# Refining a minibinder against an ABC transporter ATP-binding protein

The target is an amino acid ABC transporter ATP-binding protein from Enterocloster bolteae, or possibly one domain of it. Its binding site consists of largely hydrophobic β-strands flanked by helices and loops.

Target sequence: MAGEVLSVIRALAGEGLTMLIVTHEMKFVWDVSSRIFYMDQGELYEDGPPEQIFGHPKKERTRAFVKGLEVFEQEITSRRFDYIEINTAIEEFGRRQILSQRHINNIELIFEELCVQTLLGRMGDEIRLGFAVEVSEADESCLVTVTYGGNAFNPFMDCADSLSMVLLSRMVRQYSHRFQNGNNQMNLYL

Starting binder, 90 residues: MSLKEKLAKLSELLSELYGSSSEVPNFNPSGSSEEELLEKIKEKVSEFSEDLSDINWEQVFKAMSEDDGEDVVIINKGVKKPFVFKFDIR

Predicted complex (target, then binder):
Amino acid sequence: MAGEVLSVIRALAGEGLTMLIVTHEMKFVWDVSSRIFYMDQGELYEDGPPEQIFGHPKKERTRAFVKGLEVFEQEITSRRFDYIEINTAIEEFGRRQILSQRHINNIELIFEELCVQTLLGRMGDEIRLGFAVEVSEADESCLVTVTYGGNAFNPFMDCADSLSMVLLSRMVRQYSHRFQNGNNQMNLYL
Amino acid sequence: MSLKEKLAKLSELLSELYGSSSEVPNFNPSGSSEEELLEKIKEKVSEFSEDLSDINWEQVFKAMSEDDGEDVVIINKGVKKPFVFKFDIR
């Protein structure tokens, strides 16, 4: 549904007619406009192209807003999640944060191989899987955090020979696992 | 697909995604003064949602009128759903 809306919006943008979109949802911002008005309490605060607003904002409140976007989070509570929508959201996040195509591909691979192929298949009827990506401003490194329920389970140790985990172990710079209060947390550093 | 058909499709999709109130207005400024166009926009905005009434539309319209034909996205934390306006300025 949201993908269809974006497709029609892109087609309308190609018509060369002026369109004004008022939103707080970043999926409607990326790829559509050549100009962004960032509003603060109803007043026009910063006006500029996407590369200014997201890449090098001129004003402090714009910069604070953009810093709040440096985290991607997705929760999965059902096996019937929309895989394509999640990957599209990862790609949009990566472009917004000006990540290399390699980083974007690696984040998508972590989601596919760790979350979908390794963890979801081992869960019972209660699906509880968290996936988060944080981008470091200092060196453009990424931290991927995967949280999941059940018993203590470290796939890098317990499934080390699987194709999925071999791929991931070669790809990440380092990883760590913690089990606390009934929750697993896997950190993967790109 | 014609412009009218695209606007109708967008309105339909937004209605399905967010519920009601998903018309996509098309403003034709031809023959209107700047002040008349601004008043038409304010009137239409108030029909859609009070969420949009806090926006300083004079600032927005003035900034838009200084450049030709650009699509603009307004990032506003106060709105609950996207609102799309089409301007047939050219």
């Amino acid at each position: 549904m949201a993908g269809e809306v974006l497709s029609v919006i892109r087609a309308l943008a190609g018509e060369g007619l002026t369109m004004l979109i008022v939103t707080h949802e970043m999926k409607f911002v990326w790829d559509v406009s050549s100009r962004i008005f960032y509003m603060d309490q109803g007043e026009l605060y910063e006006d500029g192209p996407p590369e200014q607003i997201f890449g090098h904002p001129k004003k402090e409140r714009t910069r604070a807003f953009v810093k709040g976007l440096e985290v991607f989070e997705q929760e999965i509570t059902s096996r019937r999640f929309d895989y394509i929508e999640i990957n599209t959201a990862i790609e949009e996040f990566g472009r917004r944060q000006i990540l290399s195509q390699r980083h974007i591909n690696n984040i998508e691979l972590i989601f596919e191989e760790l979350c979908v192929q390794t963890l979801l298949g081992r869960m019972g009827d209660e699906i509880r899987l968290g996936f988060a990506v944080e981008v470091s401003e200092a060196d453009e490194s990424c931290l991927v955090t995967v949280t999941y329920g059940g018993n203590a389970f470290n796939p890098f140790m317990d499934c080390a020979d699987s194709l999925s985990m071999v791929l991931l172990s070669r790809m990440v710079r380092q990883y760590s696992h913690r089990f606390q209060n009934g929750n697993n947390q896997m950190n993967l550093y790109l | 697909m014609s412009l009218k058909e695209k606007l109708a499709k967008l309105s339909e999709l937004l209605s399905e995604l967010y519920g009601s109130s998903s018309e996509v207005p098309n403003f034709n400024p031809s023959g209107s003064s700047e002040e008349e166009l601004l008043e038409k926009i304010k009137e239409k905005v108030s029909e859609f949602s009070e969420d949009l009434s806090d926006i300083n539309w004079e600032q927005v319209f003035k900034a838009m009128s200084e450049d030709d034909g650009e699509d603009v996205v307004i990032i506003n934390k106060g709105v609950k759903k996207p609102f799309v306006f089409k301007f047939d300025i050219r």

The binder's first strand pairs with two target strands, around target Ile21 and Phe37. Its second strand runs along target Thr18 to Val22, and its first helix rests against the target's N-terminal helix. All structures and binding effects described here are computed rather than measured.

## Round 1: D67S + I75L

Binder loop residue Asp67 forms a salt bridge with target Arg35. Ile75, in the binder's first strand, touches target Met26, Val29, Ile36, Tyr38 and Phe65.

Predicted binding is essentially unchanged, so the starting design stays. Ser67 hydrogen-bonds to Arg35, while Leu75 loses Met26 and Val29 but keeps the strand pairing. Both seem adequate replacements.

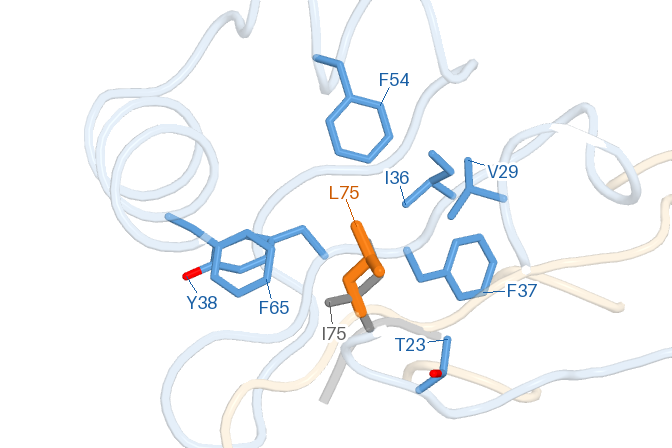
I75L near target Ile36, Tyr38 and Phe65, with the old side chain gray, the new one orange and target residues blue. Only one of the repeated predictions is pictured each time, with dashes for its possible hydrogen bonds; the description keeps to bonds found in a majority of the models.

## Round 2: M64N + I75P + F83M

Met64, in the binder's third helix, rests on target Leu20 and Phe37. Binder Ile75 makes backbone hydrogen bonds with target Phe37 and Met39, as second-strand Phe83 does with target Val22.

Predicted affinity falls sharply, and the variant cannot be placed reliably on the target. Proline is a likely culprit, since it lacks the amide hydrogen needed for strand pairing, but the other substitutions may contribute.

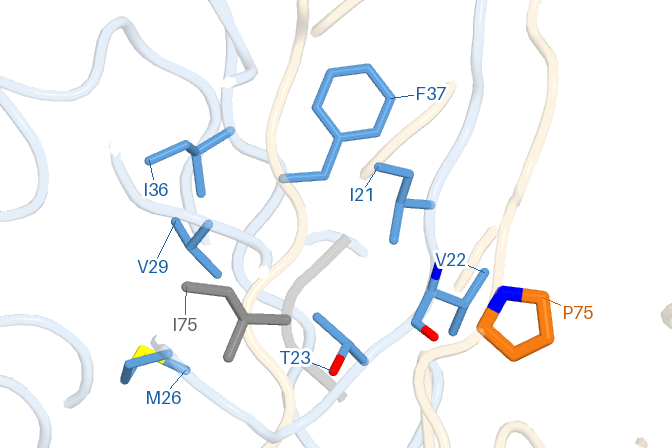
I75P laid onto the earlier design's pose, near target Met26, Ile36 and Phe37.

## Round 3: L17G + F83L + I89A

Leu17, in the binder's first helix, touches target Met1 and Ala2. Binder Phe83 pairs with target Val22, and Ile89, in the binder's tail, meets target Thr18.

This variant is predicted to bind more weakly. With no dependable pose, contacts cannot explain why, though glycine may loosen the helix and smaller side chains bury less surface.

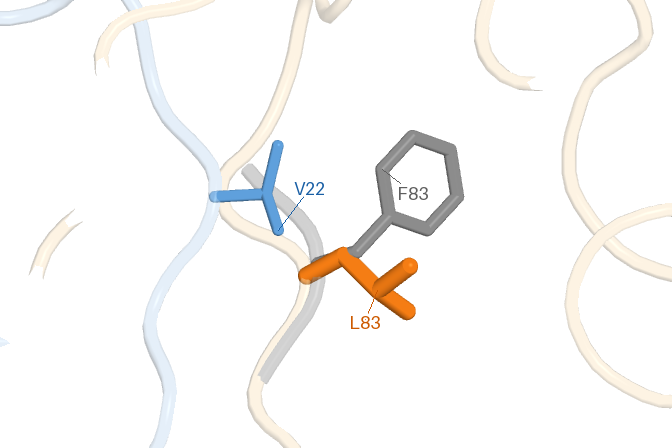
F83L beside target Val22.

## Round 4: E70K + V72Y + I74M

Binder loop residue Glu70 lies against target Arg35. In the binder's first strand, Val72 touches target Leu20, Arg35 and Phe37, and Ile74 touches Leu20, Val22, Phe37 and Met39.

Predicted binding is improved, and all three substitutions are carried forward. Lys70 hydrogen-bonds to the backbone of target Gly16 and Met19, Tyr72 also reaches target Thr18, and Met74 keeps isoleucine's partners. Longer strand pairing and fuller packing may share the credit.

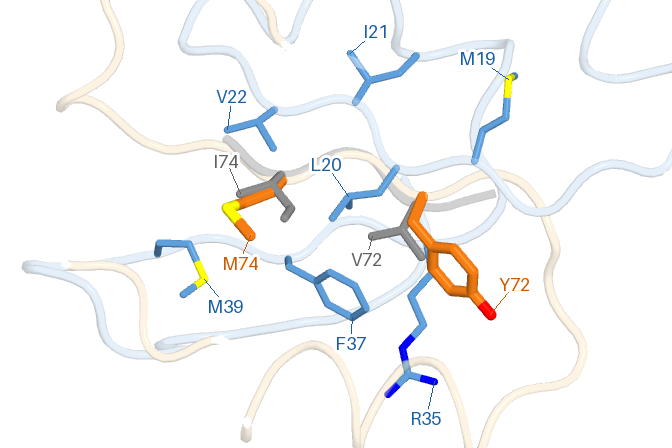
V72Y and I74M among target Leu20, Val22, Arg35, Phe37 and Met39.

## Round 5: L10K + L14S + K70R

In the binder's first helix, Leu10 contacts target Val8, Ile9 and Leu12, and Leu14 contacts target Val5. Binder Lys70 bonds to target Gly16 and Met19.

Predicted affinity holds about level, and the round 4 design stays. Arg70 keeps lysine's hydrogen bonds, while Lys10 and Ser14 make no lasting contact. The contacts do not explain why losing this packing costs so little.

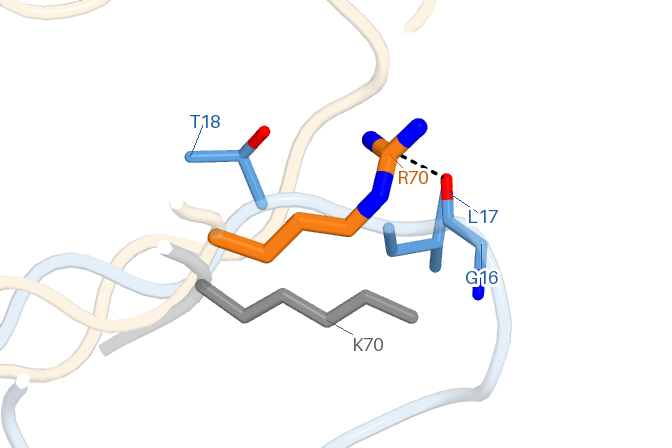
K70R beside target Gly16, Leu17 and Thr18.

## Round 6: D54G + K86L

Binder loop residue Asp54 only grazes target Gly42. Lys86, in the binder's second strand, leans on target Leu17.

Predicted affinity rises, making this the best design so far. Leu86 and nearby binder Val84 now meet target Met19, while Gly54 stays at the fringe. A nonpolar side chain plausibly suits that methionine, although an effect of removing aspartate cannot be excluded.

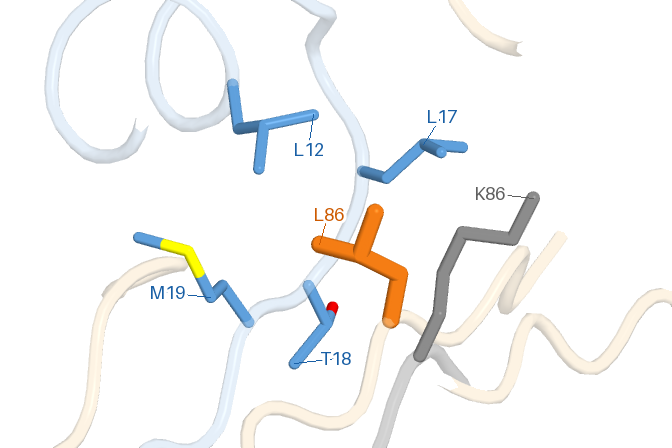
K86L near target Leu12, Leu17 and Met19.

## Round 7: F83S + F85W

In the binder's second strand, Phe83 pairs with target Val22 through its backbone. Binder Phe85 pairs with target Leu20 and touches Val22.

Predicted binding is about the same, so neither substitution is kept. Both backbone pairings survive, though Trp85 loses the Val22 contact. The backbone may matter more here than the side chains.

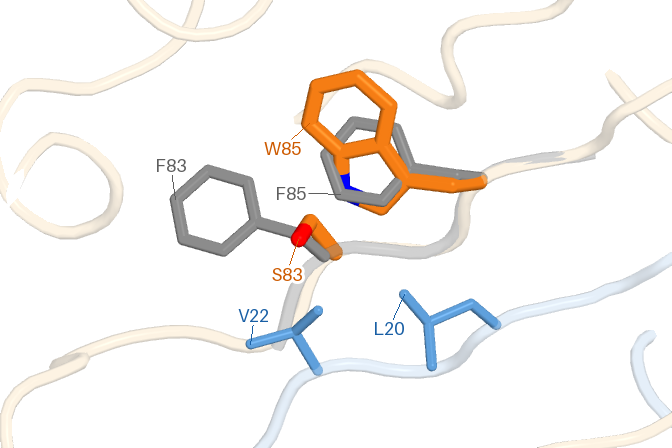
F83S and F85W beside target Leu20 and Val22.

## Round 8: K6G + I55V + M74Q

Lys6, in the binder's first helix, touches target Ala11 and Leu12 and forms a salt bridge with Glu15. Binder loop residue Ile55 brushes target Met39 and Gly42, while binder Met74 sits against target Val22 and Met39.

The combination is expected to hurt binding badly. Gly6 loses the salt bridge and most packing, Val55 remains peripheral, and Gln74 stays paired among target Val22, Phe37 and Met39. A polar amide in that hydrophobic patch and a glycine in the helix could both be costly.

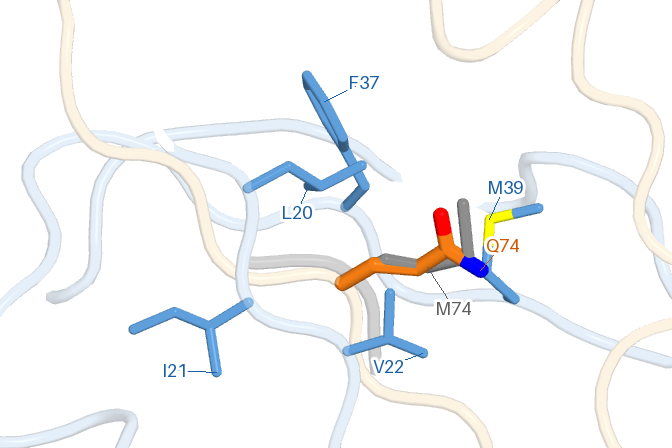
M74Q among target Val22, Phe37 and Met39.

## Round 9: L13M + L17I + I75M

In the binder's first helix, Leu13 touches target Glu4 and Val5, and Leu17 touches target Met1. Binder Ile75 contacts target Ile36, Tyr38 and Phe65.

Predicted affinity hardly moves, and the round 6 design stays. Both helix positions keep their partners, while Met75 trades Ile36 for target His24 and Met26. These sites appear to accept similarly sized hydrophobic residues.

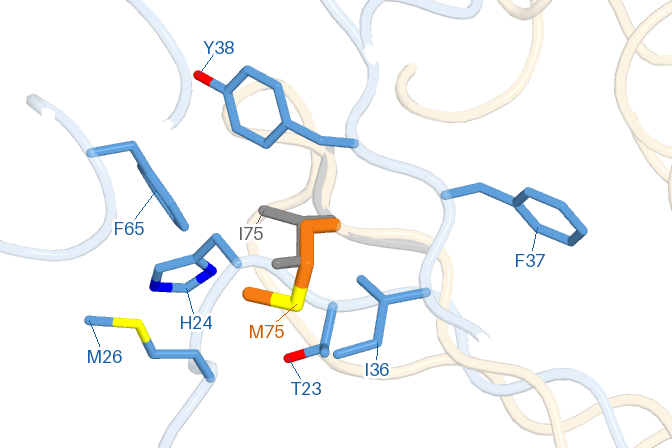
I75M near target His24, Met26, Tyr38 and Phe65.

## Round 10: K77D + V79F + F87M

In the loop between the binder's strands, Lys77 hydrogen-bonds to target Tyr38 and touches Phe65, while Val79 touches target Val22 and Thr23. Binder Phe87, in the second strand, covers target Thr18 and Leu20.

Predicted binding is reduced. Phe79 adds a backbone hydrogen bond to target His24, but Asp77 loses Tyr38, Met87 loses Leu20, and binder Asn76 no longer pairs with Thr23. These losses probably outweigh the gains.

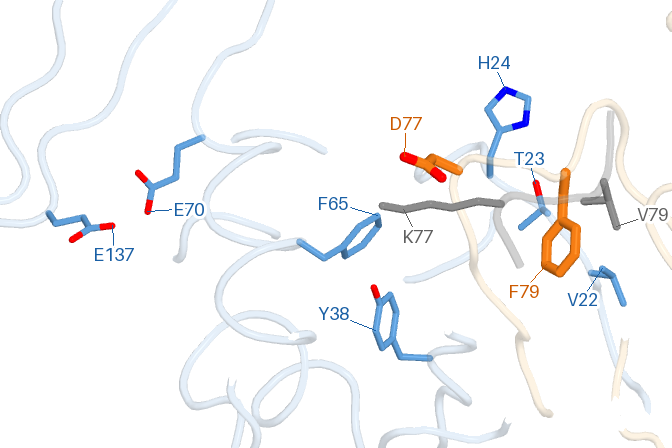
K77D and V79F near target Val22, Thr23, Tyr38 and Phe65.

## Round 11: I55V + Y72L

Binder Ile55 makes only glancing contact with target Met39 and Gly42, whereas binder Tyr72 spans target Thr18, Leu20, Arg35 and Phe37.

Predicted affinity decreases. Val55 stays marginal, and Leu72 keeps its strand pairing but falls short of Thr18. Together with round 4, this suggests that tyrosine's reach is useful, though neither round isolates it.

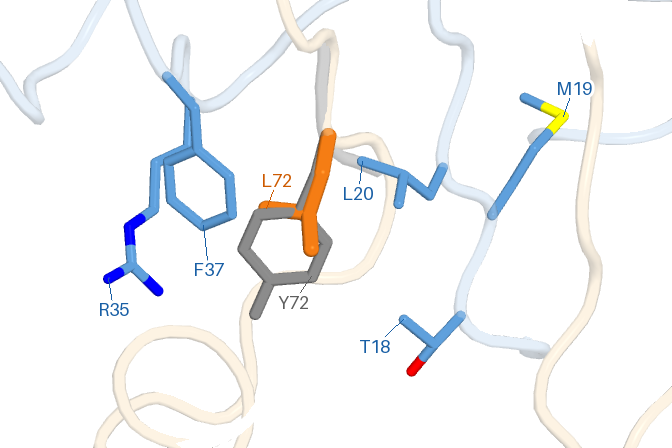
Y72L among target Thr18, Leu20, Arg35 and Phe37.

## Round 12: Y18K + P82F + F83L

Tyr18, in the binder's first helix, hydrogen-bonds to target Glu25 and touches Phe28. Binder loop residue Pro82 also meets Phe28, and binder Phe83 pairs with target Val22.

The variant is predicted to bind far more weakly. Lys18 disengages, Leu83 stays paired, and Phe82 reaches target Val5, Ile9, Ile21, Thr23 and Phe28. More contact need not help: the ring may crowd the site, and losing tyrosine or proline's rigidity may add to the cost.

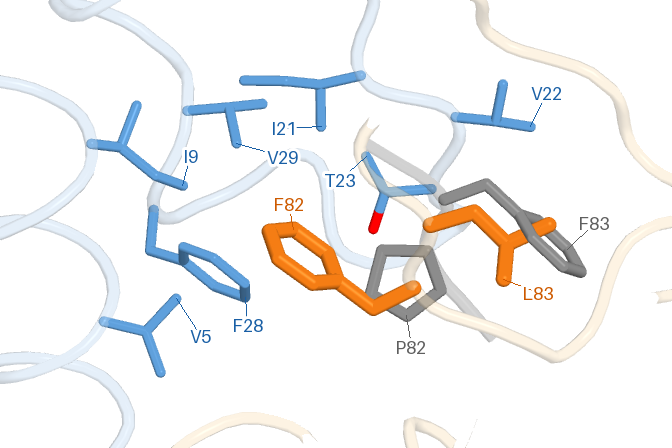
P82F and F83L near target Val5, Ile9, Val22 and Phe28.

## Round 13: L3I + K6L + D71V

In the binder's first helix, Leu3 touches target Glu15, while Lys6 forms a salt bridge with it and contacts target Ala11 and Leu12. Asp71, opening the binder's first strand, bonds to target Ser34 through its backbone.

Predicted affinity increases, giving a new best design so far. Ile3 adds target Leu17, and Leu6 exchanges the salt bridge for contact with target Val8. Val71 stays paired with Ser34 and nestles against target Ile9, Val32 and Ser33. Replacing charges beside these mostly nonpolar surfaces probably lowers the cost of shedding water.

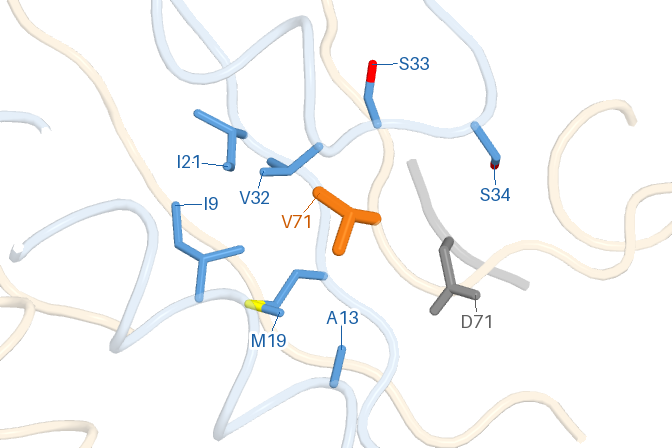
D71V among target Ile9, Val32, Ser33 and Ser34.

## Round 14: L13Y + F85Y + F87L

Binder Leu13 lies against target Glu4 and Val5. On the binder's second strand, Phe85 touches target Val22 and Phe87 touches target Thr18.

Predicted binding is greatly reduced. Tyr13 adds target Met1 and Val8, and Tyr85 adds target Leu20, but Leu87 retains only its backbone pairing. Lost packing at position 87 or poorly accommodated hydroxyls could be responsible, though the contacts hardly explain so large a drop.

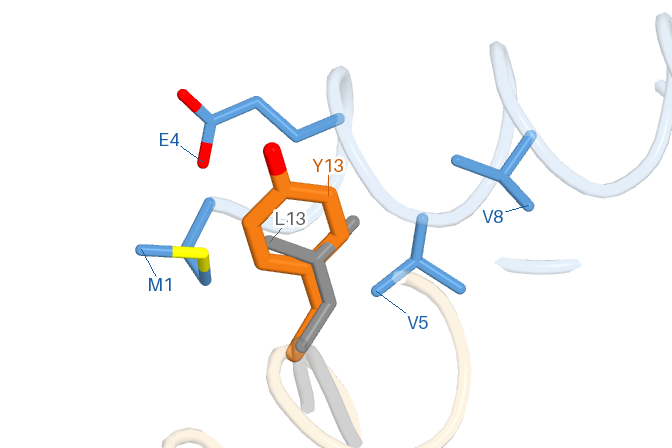
L13Y beside target Met1, Glu4, Val5 and Val8.

## Round 15: L14Y + V73F + P82Y

Binder Leu14 and Pro82 both touch target Met26. Val73, in the binder's first strand, contacts target Trp30 and Ser33.

These substitutions are expected to hurt binding. Tyr14 has no stable contact, Phe73 leaves Trp30 for target Ile21, Val29 and Val32, and Tyr82 meets target Thr23 and hydrogen-bonds to Glu25. Binder Val71 loses target Ile9, suggesting that the added bulk disturbs neighboring packing.

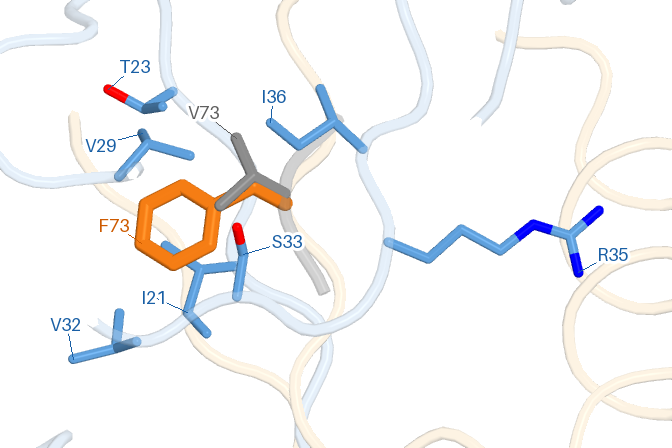
V73F among target Ile21, Val29, Val32 and Ser33.

## The resulting design: L3I + K6L + D54G + E70K + D71V + V72Y + I74M + K86L

The round 13 design, which inherits the substitutions of rounds 4 and 6, is the best overall. It is predicted to bind far more tightly than the start, with a confidently modelled interface.

Final sequence: MSIKELLAKLSELLSELYGSSSEVPNFNPSGSSEEELLEKIKEKVSEFSEDLSGINWEQVFKAMSEDDGKVYVMINKGVKKPFVFLFDIR

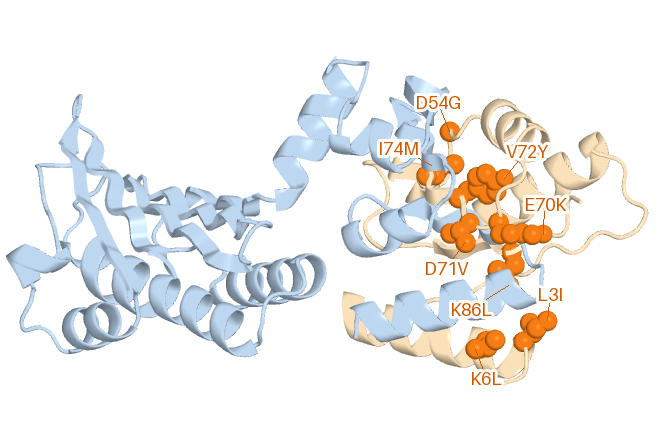
The final complex, with the target pale blue, the binder pale orange and side chains that differ from the start as orange spheres.

## What this target wants from a binder

The predictions favor an interface built on backbone pairing, through binder positions 70 to 76 and 83 to 87. Because substitutions came in groups, individual preferences remain inferences.

Along the binder's first strand, they favor valine at 71 and 73, tyrosine at 72 to reach target Thr18, methionine or isoleucine at 74, and isoleucine, leucine or methionine at 75. Lysine or arginine suits position 70, and lysine at 77 can bond to target Tyr38. The second strand does best with leucine at 86, against target Met19, and phenylalanine at 87. In the first helix, aliphatic residues suit positions 3, 6, 13 and 17, with tyrosine at 18.

The predictions argue against proline within the first strand, a polar residue at 74, glycine in the first helix, and aromatic rings at 13, 14, 73 or 82, even where those rings add contacts.